# A nanobody against the UPF0122 protein FTV88_2031

The nanobody covers a mostly helical surface on FTV88_2031, a UPF0122 protein from Eubacteriales. Aromatic rings and leucines make up much of this surface, alongside acidic side chains and a charged C-terminal tail. Every effect on binding described here is predicted by computation rather than measured, as is every structure.

Target sequence: MVEESSLDKFNRMNLLIDFYGQLLTERQRQVLSLYYEDNLSLGEIAADFSVSRQAIFDLLKRAEKLLEGYEEKLGLVNRWQQERAKLIDMVKDMEDTLRQRDWSKMEDLVQSFSKAIEEGRE

Starting binder sequence: EVQLVESGGGVVQPGRSLRLSCAASGFTFSSSYMHWVRQAPGKGLEWIGKINSGGSTDYNPSLKSLVTISRDDSTNTLYLQMNSLRAEDTAIYYCARVRKSYFSPIRWYWGKGTLVTVSS

In silico complex, binder last:
């Protein structure tokens, strides 16, 4: 639970950065990237920026709060995750259908999958 | 590199109309889905609507009667037409481009925004 929750938060922050990062200041983006993408510690980042560890922590927390606020209002990450989950379920259905050699059902599933990909491009 | 530059903002009187533009470069505009989003002072982001590569639009229900999104693929320009402007429409307006791929990383690209102030 705790390990899964911590990994989920790390993955969530990377998605929020990909979706909303350009709305942040350049310094906020740089600190987020060093921390979440490059795995630098707060101390290492602080040294790079010649500021205190607390200053980096405060900047990071403010940036994270902004990202979560954007998602609260727009829900772009949540929508993308729901679309992706539907596609994964369709692939599982295709695997089962293939094992059953039900070629008629497979043809229907391929059509449904193609439509879902087209709709997900929105 | 992807660039989105909004223009057409400024001070406008209530009841008037305003057309915003978003100049796009660095990607294939004609195949992209485009969005408009705004942020009023002291408020969170509010999604206005989107337009797909085929020209179909989808709008925030609360704004549907007041806005029209269009695109000109020959000039790589996205438009937002706003009518019957009210003081509450005062905001920074952003255009955004999304490149979706289930086989490569997703990324959203945002413009710098253009300020619209509705004031008498």
């Amino acid at each position: 639970m705790v390990e899964e929750s911590s990994l989920d938060k790390f993955n969530r922050m990377n998605l929020l950065i990909d979706f909303y990062g350009q709305l942040l200041t350049e310094r906020q983006r740089q600190v987020l990237s060093l921390y979440y993408e490059d795995n630098l510690s707060l101390g290492e980042i602080a040294a790079d920026f010649s500021v205190s560890r607390q200053a980096i922590f405060d900047l990071l927390k403010r940036a994270e709060k902004l990202l979560e606020g954007y998602e609260e209002k727009l829900g772009l990450v949540n929508r993308w995750q729901q679309e992706r989950a539907k596609l994964i379920d369709m692939v599982k259905d295709m695997e089962d259908t293939l094992r059953q050699r039900d070629w008629s059902k497979m043809e229907d599933l391929v059509q449904s999958f193609s439509k879902a990909i087209e709709e997900g491009r929105e | 590199e992807v660039q989105l530059v909004e223009s057409g903002g400024g001070v406008v009187q209530p009841g008037r109309s305003l057309r915003l533009s978003c100049a796009a470069s660095g990607f294939t505009f004609s195949s992209s889905y485009m969005h408009w989003v705004r942020q009023a002072p002291g408020k969170g982001l509010e999604w206005i609507g989107k337009i797909n590569s085929g020209g179909s639009t989808d709008y925030n229900p609360s704004l549907k009667s007041l806005v029209t999104i269009s695109r000109d693929d020959s000039t790589n320009t996205l438009y937002l037409q706003m009518n019957s402007l009210r003081a509450e429409d005062t905001a920074i307006y952003y255009c955004a481009r999304v490149r979706k791929s289930y086989f490569s990383p997703i990324r959203w690209y945002w413009g710098k925004g253009t300020l619209v102030t509705v004031s008498s």

Each trial is compared with the working design, the best variant so far.

## CDR3 at the aromatic patch, and charged contacts

In the first trial, changing binder isoleucine 106 to threonine leaves predicted binding about the same. This CDR3 isoleucine rests against the target's Phe19 and Trp80, and threonine reaches both rings despite being smaller and more polar. Isoleucine stays.

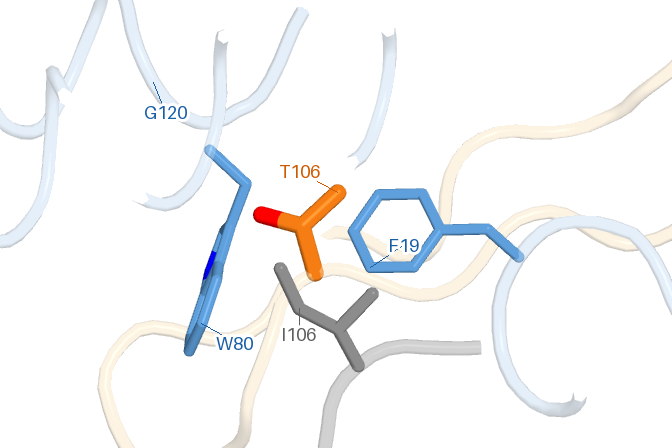
Isoleucine 106 (gray) to threonine (orange), with target Phe19, Trp80 and Gly120 in blue. Only one of the repeated predictions is pictured each time, with dashes for its possible hydrogen bonds; the text goes by what most predictions agree on, which may be fewer bonds.

Changing isoleucine 106 to valine is predicted to diminish binding. The complex cannot be modelled reliably, so the fate of the ring contacts is unknown. Size alone is a poor explanation, since threonine is about as small. The edit is dropped.

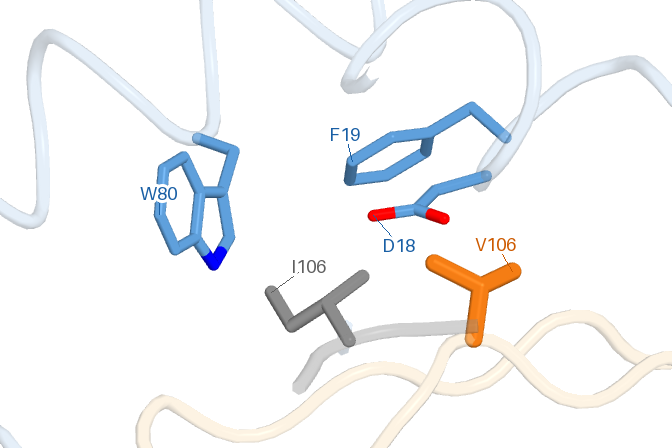
Isoleucine 106 to valine, with target Asp18, Phe19 and Trp80.

With isoleucine 106 to phenylalanine, predicted binding is weaker, and isoleucine again remains. A rigid ring might fit poorly against target Phe19 and Trp80, but there is no dependable structure to confirm it.

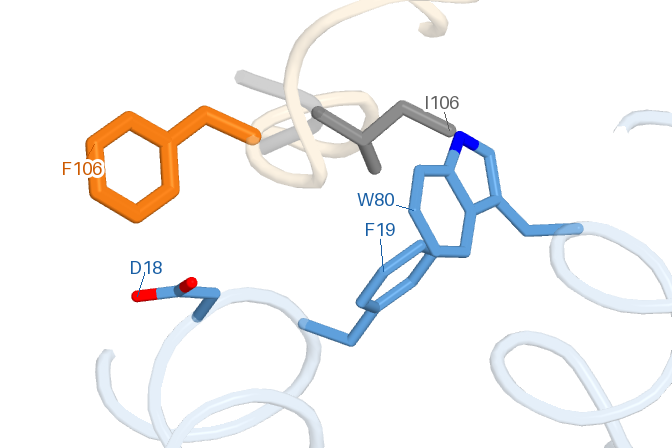
Isoleucine 106 to phenylalanine, with target Asp18, Phe19 and Trp80.

Pairing lysine 50 to tryptophan in CDR2 with arginine 107 to glutamine in CDR3 is computed to be strongly unfavorable. The original residues form salt bridges with target Glu122 and Asp18, respectively, which neutral replacements cannot do. That loss is a plausible cause, though the new geometry is uncertain and neither edit can be blamed alone. Both are discarded.

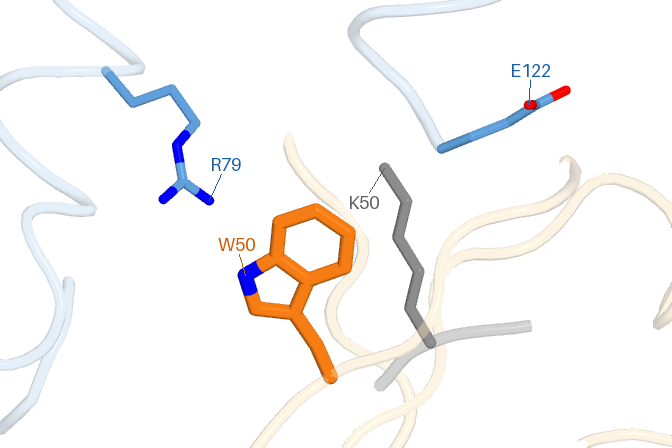
Lysine 50 to tryptophan, with target Arg79 and Glu122.

## The flanks of CDR3 and the target's tail

Changing valine 98 to alanine is predicted to boost binding, and alanine enters the working design. Either residue, at the start of CDR3, only grazes target Glu122, so the contacts do not explain the gain. A smaller side chain may let the loop settle more easily.

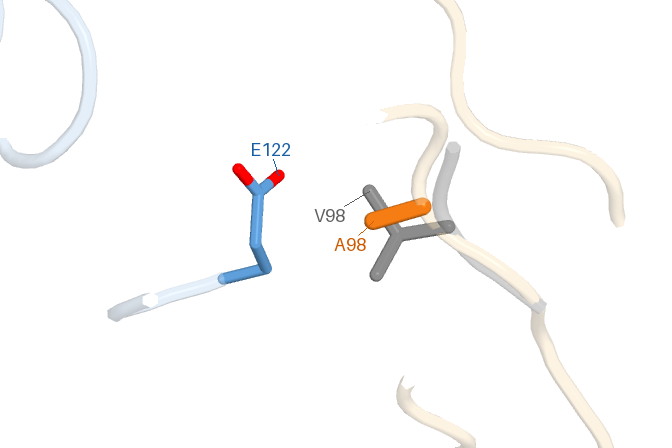
Valine 98 to alanine, with target Glu122.

The variant changing tryptophan 108 to threonine is far less likely to bind, by the model. Near the other end of CDR3, this tryptophan lies against target Phe19 and Leu76 and makes a backbone-to-backbone hydrogen bond with Asp18. The variant cannot be placed with confidence, but threonine presumably covers too little of that hydrophobic surface. Tryptophan is retained.

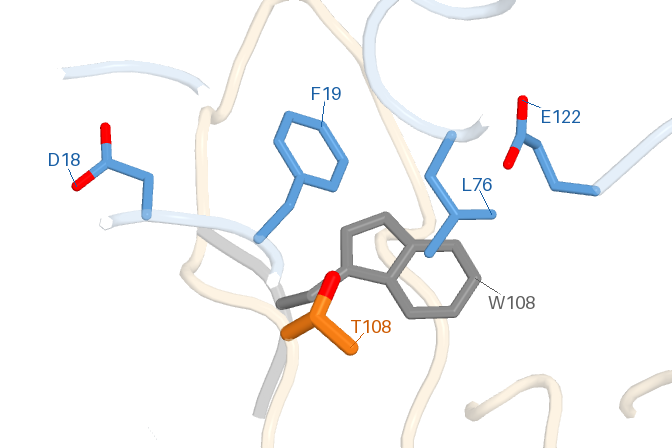
Tryptophan 108 to threonine, with target Asp18, Phe19, Leu76 and Glu122.

Together, arginine 99 to proline and isoleucine 106 to phenylalanine are computed to be favorable, and both carry forward. Neither residue at 99 holds a consistent target contact. Phenylalanine gives up isoleucine's packing against target Phe19 and Trp80, while binder Tyr102 gains packing against target Glu83. Proline may restrain CDR3 in a useful shape, although this trial alone cannot separate the edits.

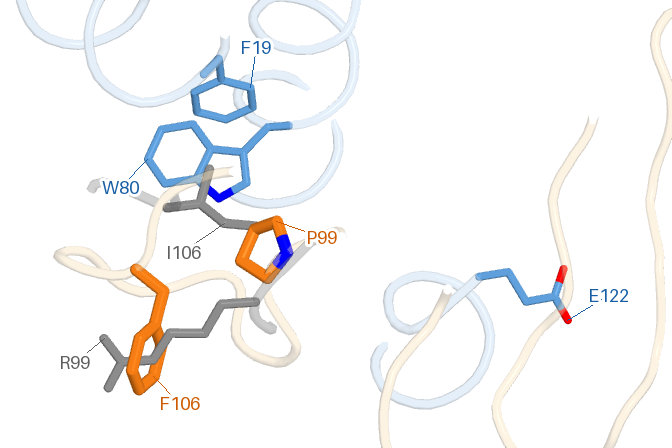
Arginine 99 to proline and isoleucine 106 to phenylalanine, with target Phe19, Trp80 and Glu122.

Changing lysine 50 to arginine makes little difference to predicted binding. In the working design lysine simply lies against target Glu122; arginine forms a salt bridge with it, and binder Trp108 also comes into contact. An ion pair on a potentially mobile tail may be worth little. Lysine stays.

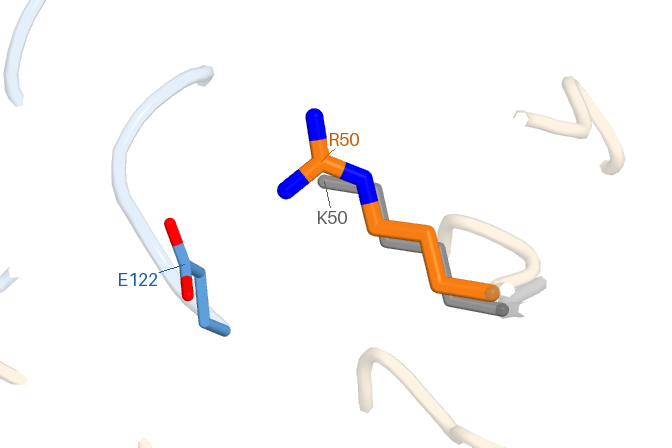
Lysine 50 to arginine, with target Glu122.

Returning phenylalanine 106 to isoleucine makes predicted binding stronger, and the edit is kept. Where the ring has no lasting contact, isoleucine nestles against target Asp18, Phe19 and Trp80, suggesting a better fit. The working design now differs from the earlier Ala98 variant only by Pro99, so the proline is itself computed to be favorable.

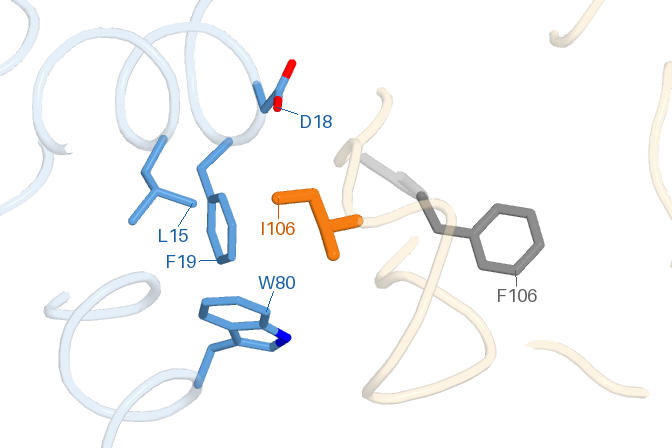
Phenylalanine 106 to isoleucine, with target Leu15, Asp18, Phe19 and Trp80.

## CDR1, CDR2 and the middle of CDR3

Changing asparagine 52 to aspartate in CDR2 is computed to be roughly neutral. Neither the amide nor the acid engages the target consistently, and asparagine remains.

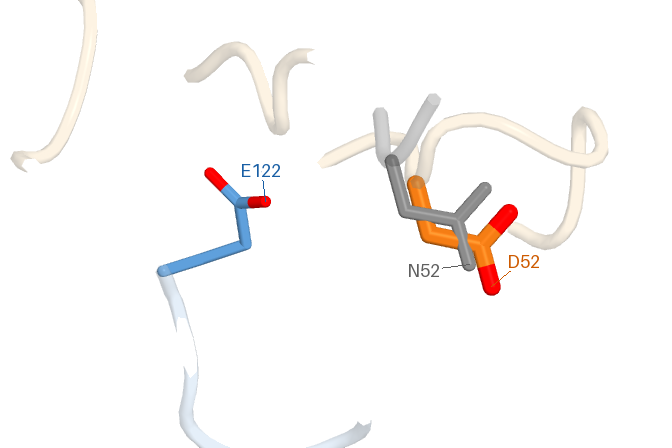
Asparagine 52 to aspartate, with target Glu122.

Combining tyrosine 102 to leucine with tyrosine 109 to leucine, both in CDR3, leaves predicted binding essentially unchanged. Leu102 keeps its backbone hydrogen bond to target Trp80 and the packing against Glu83, Leu87 and Gly120, but loses the Trp80 packing and the hydrogen bond to Gly120's backbone. Position 109 only brushes target Gln22 either way, and binder Val37 loses contact with target Leu74. Leucine seems to preserve enough nonpolar contact, but neither edit is adopted.

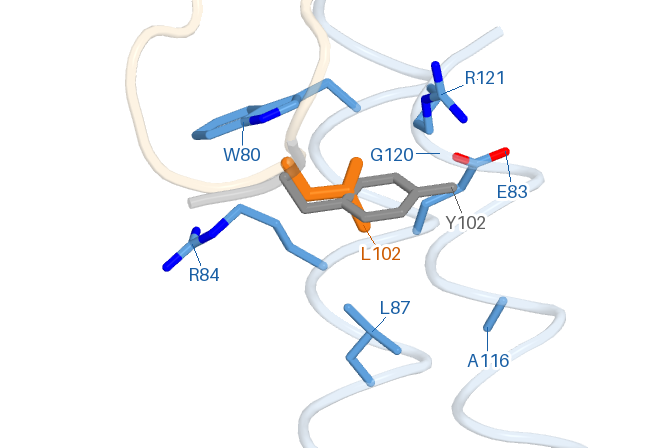
Tyrosine 102 to leucine, with target residues including Trp80, Glu83, Leu87 and Gly120.

With tyrosine 33 to lysine in CDR1, the nanobody is about as likely to bind, by the model. The ring leans on target Arg121 and Glu122, whereas lysine hydrogen-bonds to the backbone of Gly120 and brings its positive charge near Arg121. Binder Tyr102 gains a hydrogen bond to that arginine's backbone. The new bonds may offset the repulsion and lost packing. Tyrosine stays.

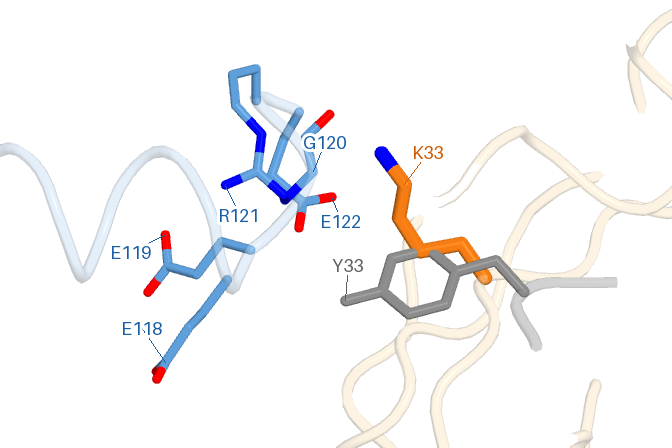
Tyrosine 33 to lysine, with target Glu118 through Glu122.

Changing tyrosine 102 to phenylalanine has no appreciable effect on predicted binding and is not carried forward. The hydrogen bonds to target Trp80 and Gly120 disappear, while the ring still meets Trp80, Glu83, Leu87 and Gly120. Packing therefore appears to matter more here than the hydroxyl.

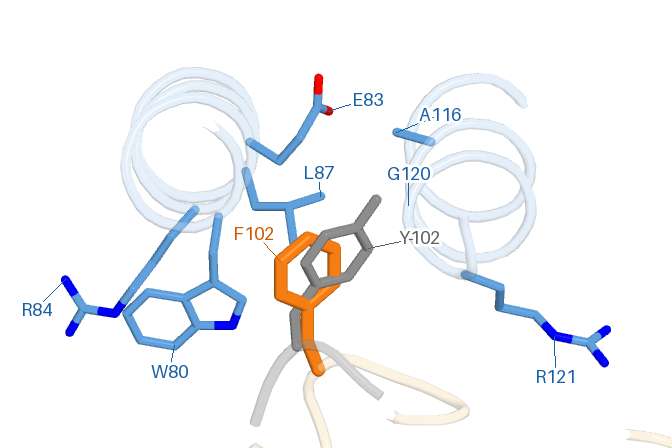
Tyrosine 102 to phenylalanine, with target residues including Trp80, Glu83, Leu87 and Gly120.

Changing asparagine 52 to lysine is predicted to boost binding, and lysine joins the working design. Neither residue has a persistent target partner, but contacts appear elsewhere: binder Lys50 hydrogen-bonds to the backbone of target Arg121, and binder Ala98 and Tyr102 settle against target Glu122 and Ile117, respectively. Added positive charge might draw in the acidic tail, though aspartate carries no matching penalty, so charge alone is an incomplete explanation.

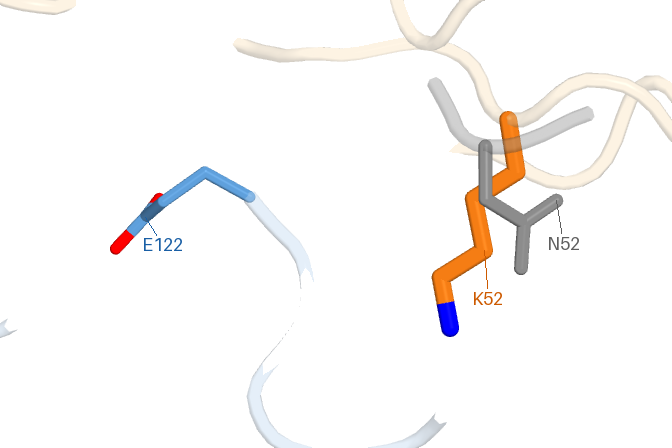
Asparagine 52 to lysine, with target Glu122.

With tyrosine 102 to lysine, predicted binding is much weaker, so tyrosine is retained. Lysine forms a salt bridge with target Glu83 and a hydrogen bond to Ala116's backbone, but loses the packing against Trp80 and Ile117 and the bonds to the Gly120 and Arg121 backbones. Although binder Phe103 picks up the Ile117 contact, CDR1's Ser31, Tyr33 and His35 lose their hydrogen bonds to target Arg121, Glu118 and Glu122. A charge in this partly hydrophobic site seems to unsettle the surrounding interface.

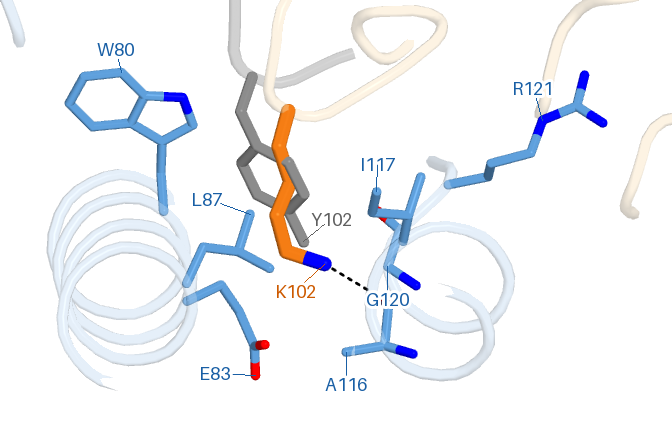
Tyrosine 102 to lysine, with target Trp80, Glu83, Leu87, Ala116, Ile117, Gly120 and Arg121.

## The whole interface

The best design changes asparagine 52 to lysine, valine 98 to alanine and arginine 99 to proline. Its predicted binding is far stronger than the starting design's, and its interface is modelled with confidence.

Final binder sequence: EVQLVESGGGVVQPGRSLRLSCAASGFTFSSSYMHWVRQAPGKGLEWIGKIKSGGSTDYNPSLKSLVTISRDDSTNTLYLQMNSLRAEDTAIYYCARAPKSYFSPIRWYWGKGTLVTVSS

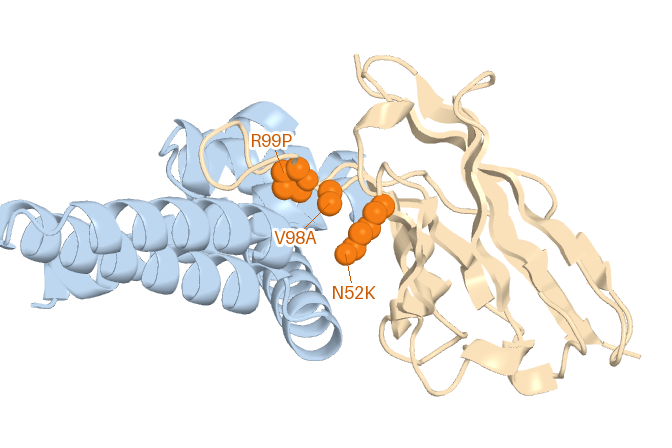
The final complex, with the target pale blue, the binder pale orange and side chains that differ from the start as orange spheres.

The predictions favor hydrophobic CDR3 side chains against this target's helices. They support tryptophan at binder position 108, over target Phe19 and Leu76, and isoleucine at 106, against Phe19 and Trp80, with threonine tolerated. Position 102 suits tyrosine or phenylalanine, and apparently leucine, beside target Leu87. The binder's framework residues Leu45, Tyr94 and Trp110, never varied here, extend the covered surface over target Leu23, Tyr70 and Leu74.

Around that core, the favored design pairs binder Arg107 with target Asp18 and holds the target's tail through CDR1 and position 50, where lysine and arginine fare alike. Lys52, Ala98 and Pro99 in the binder are predicted to help despite little direct contact. The predictions argue against valine or phenylalanine at 106, threonine at 108, replacing the charges at 50 and 107 together, and lysine at 102, even though it gains a salt bridge.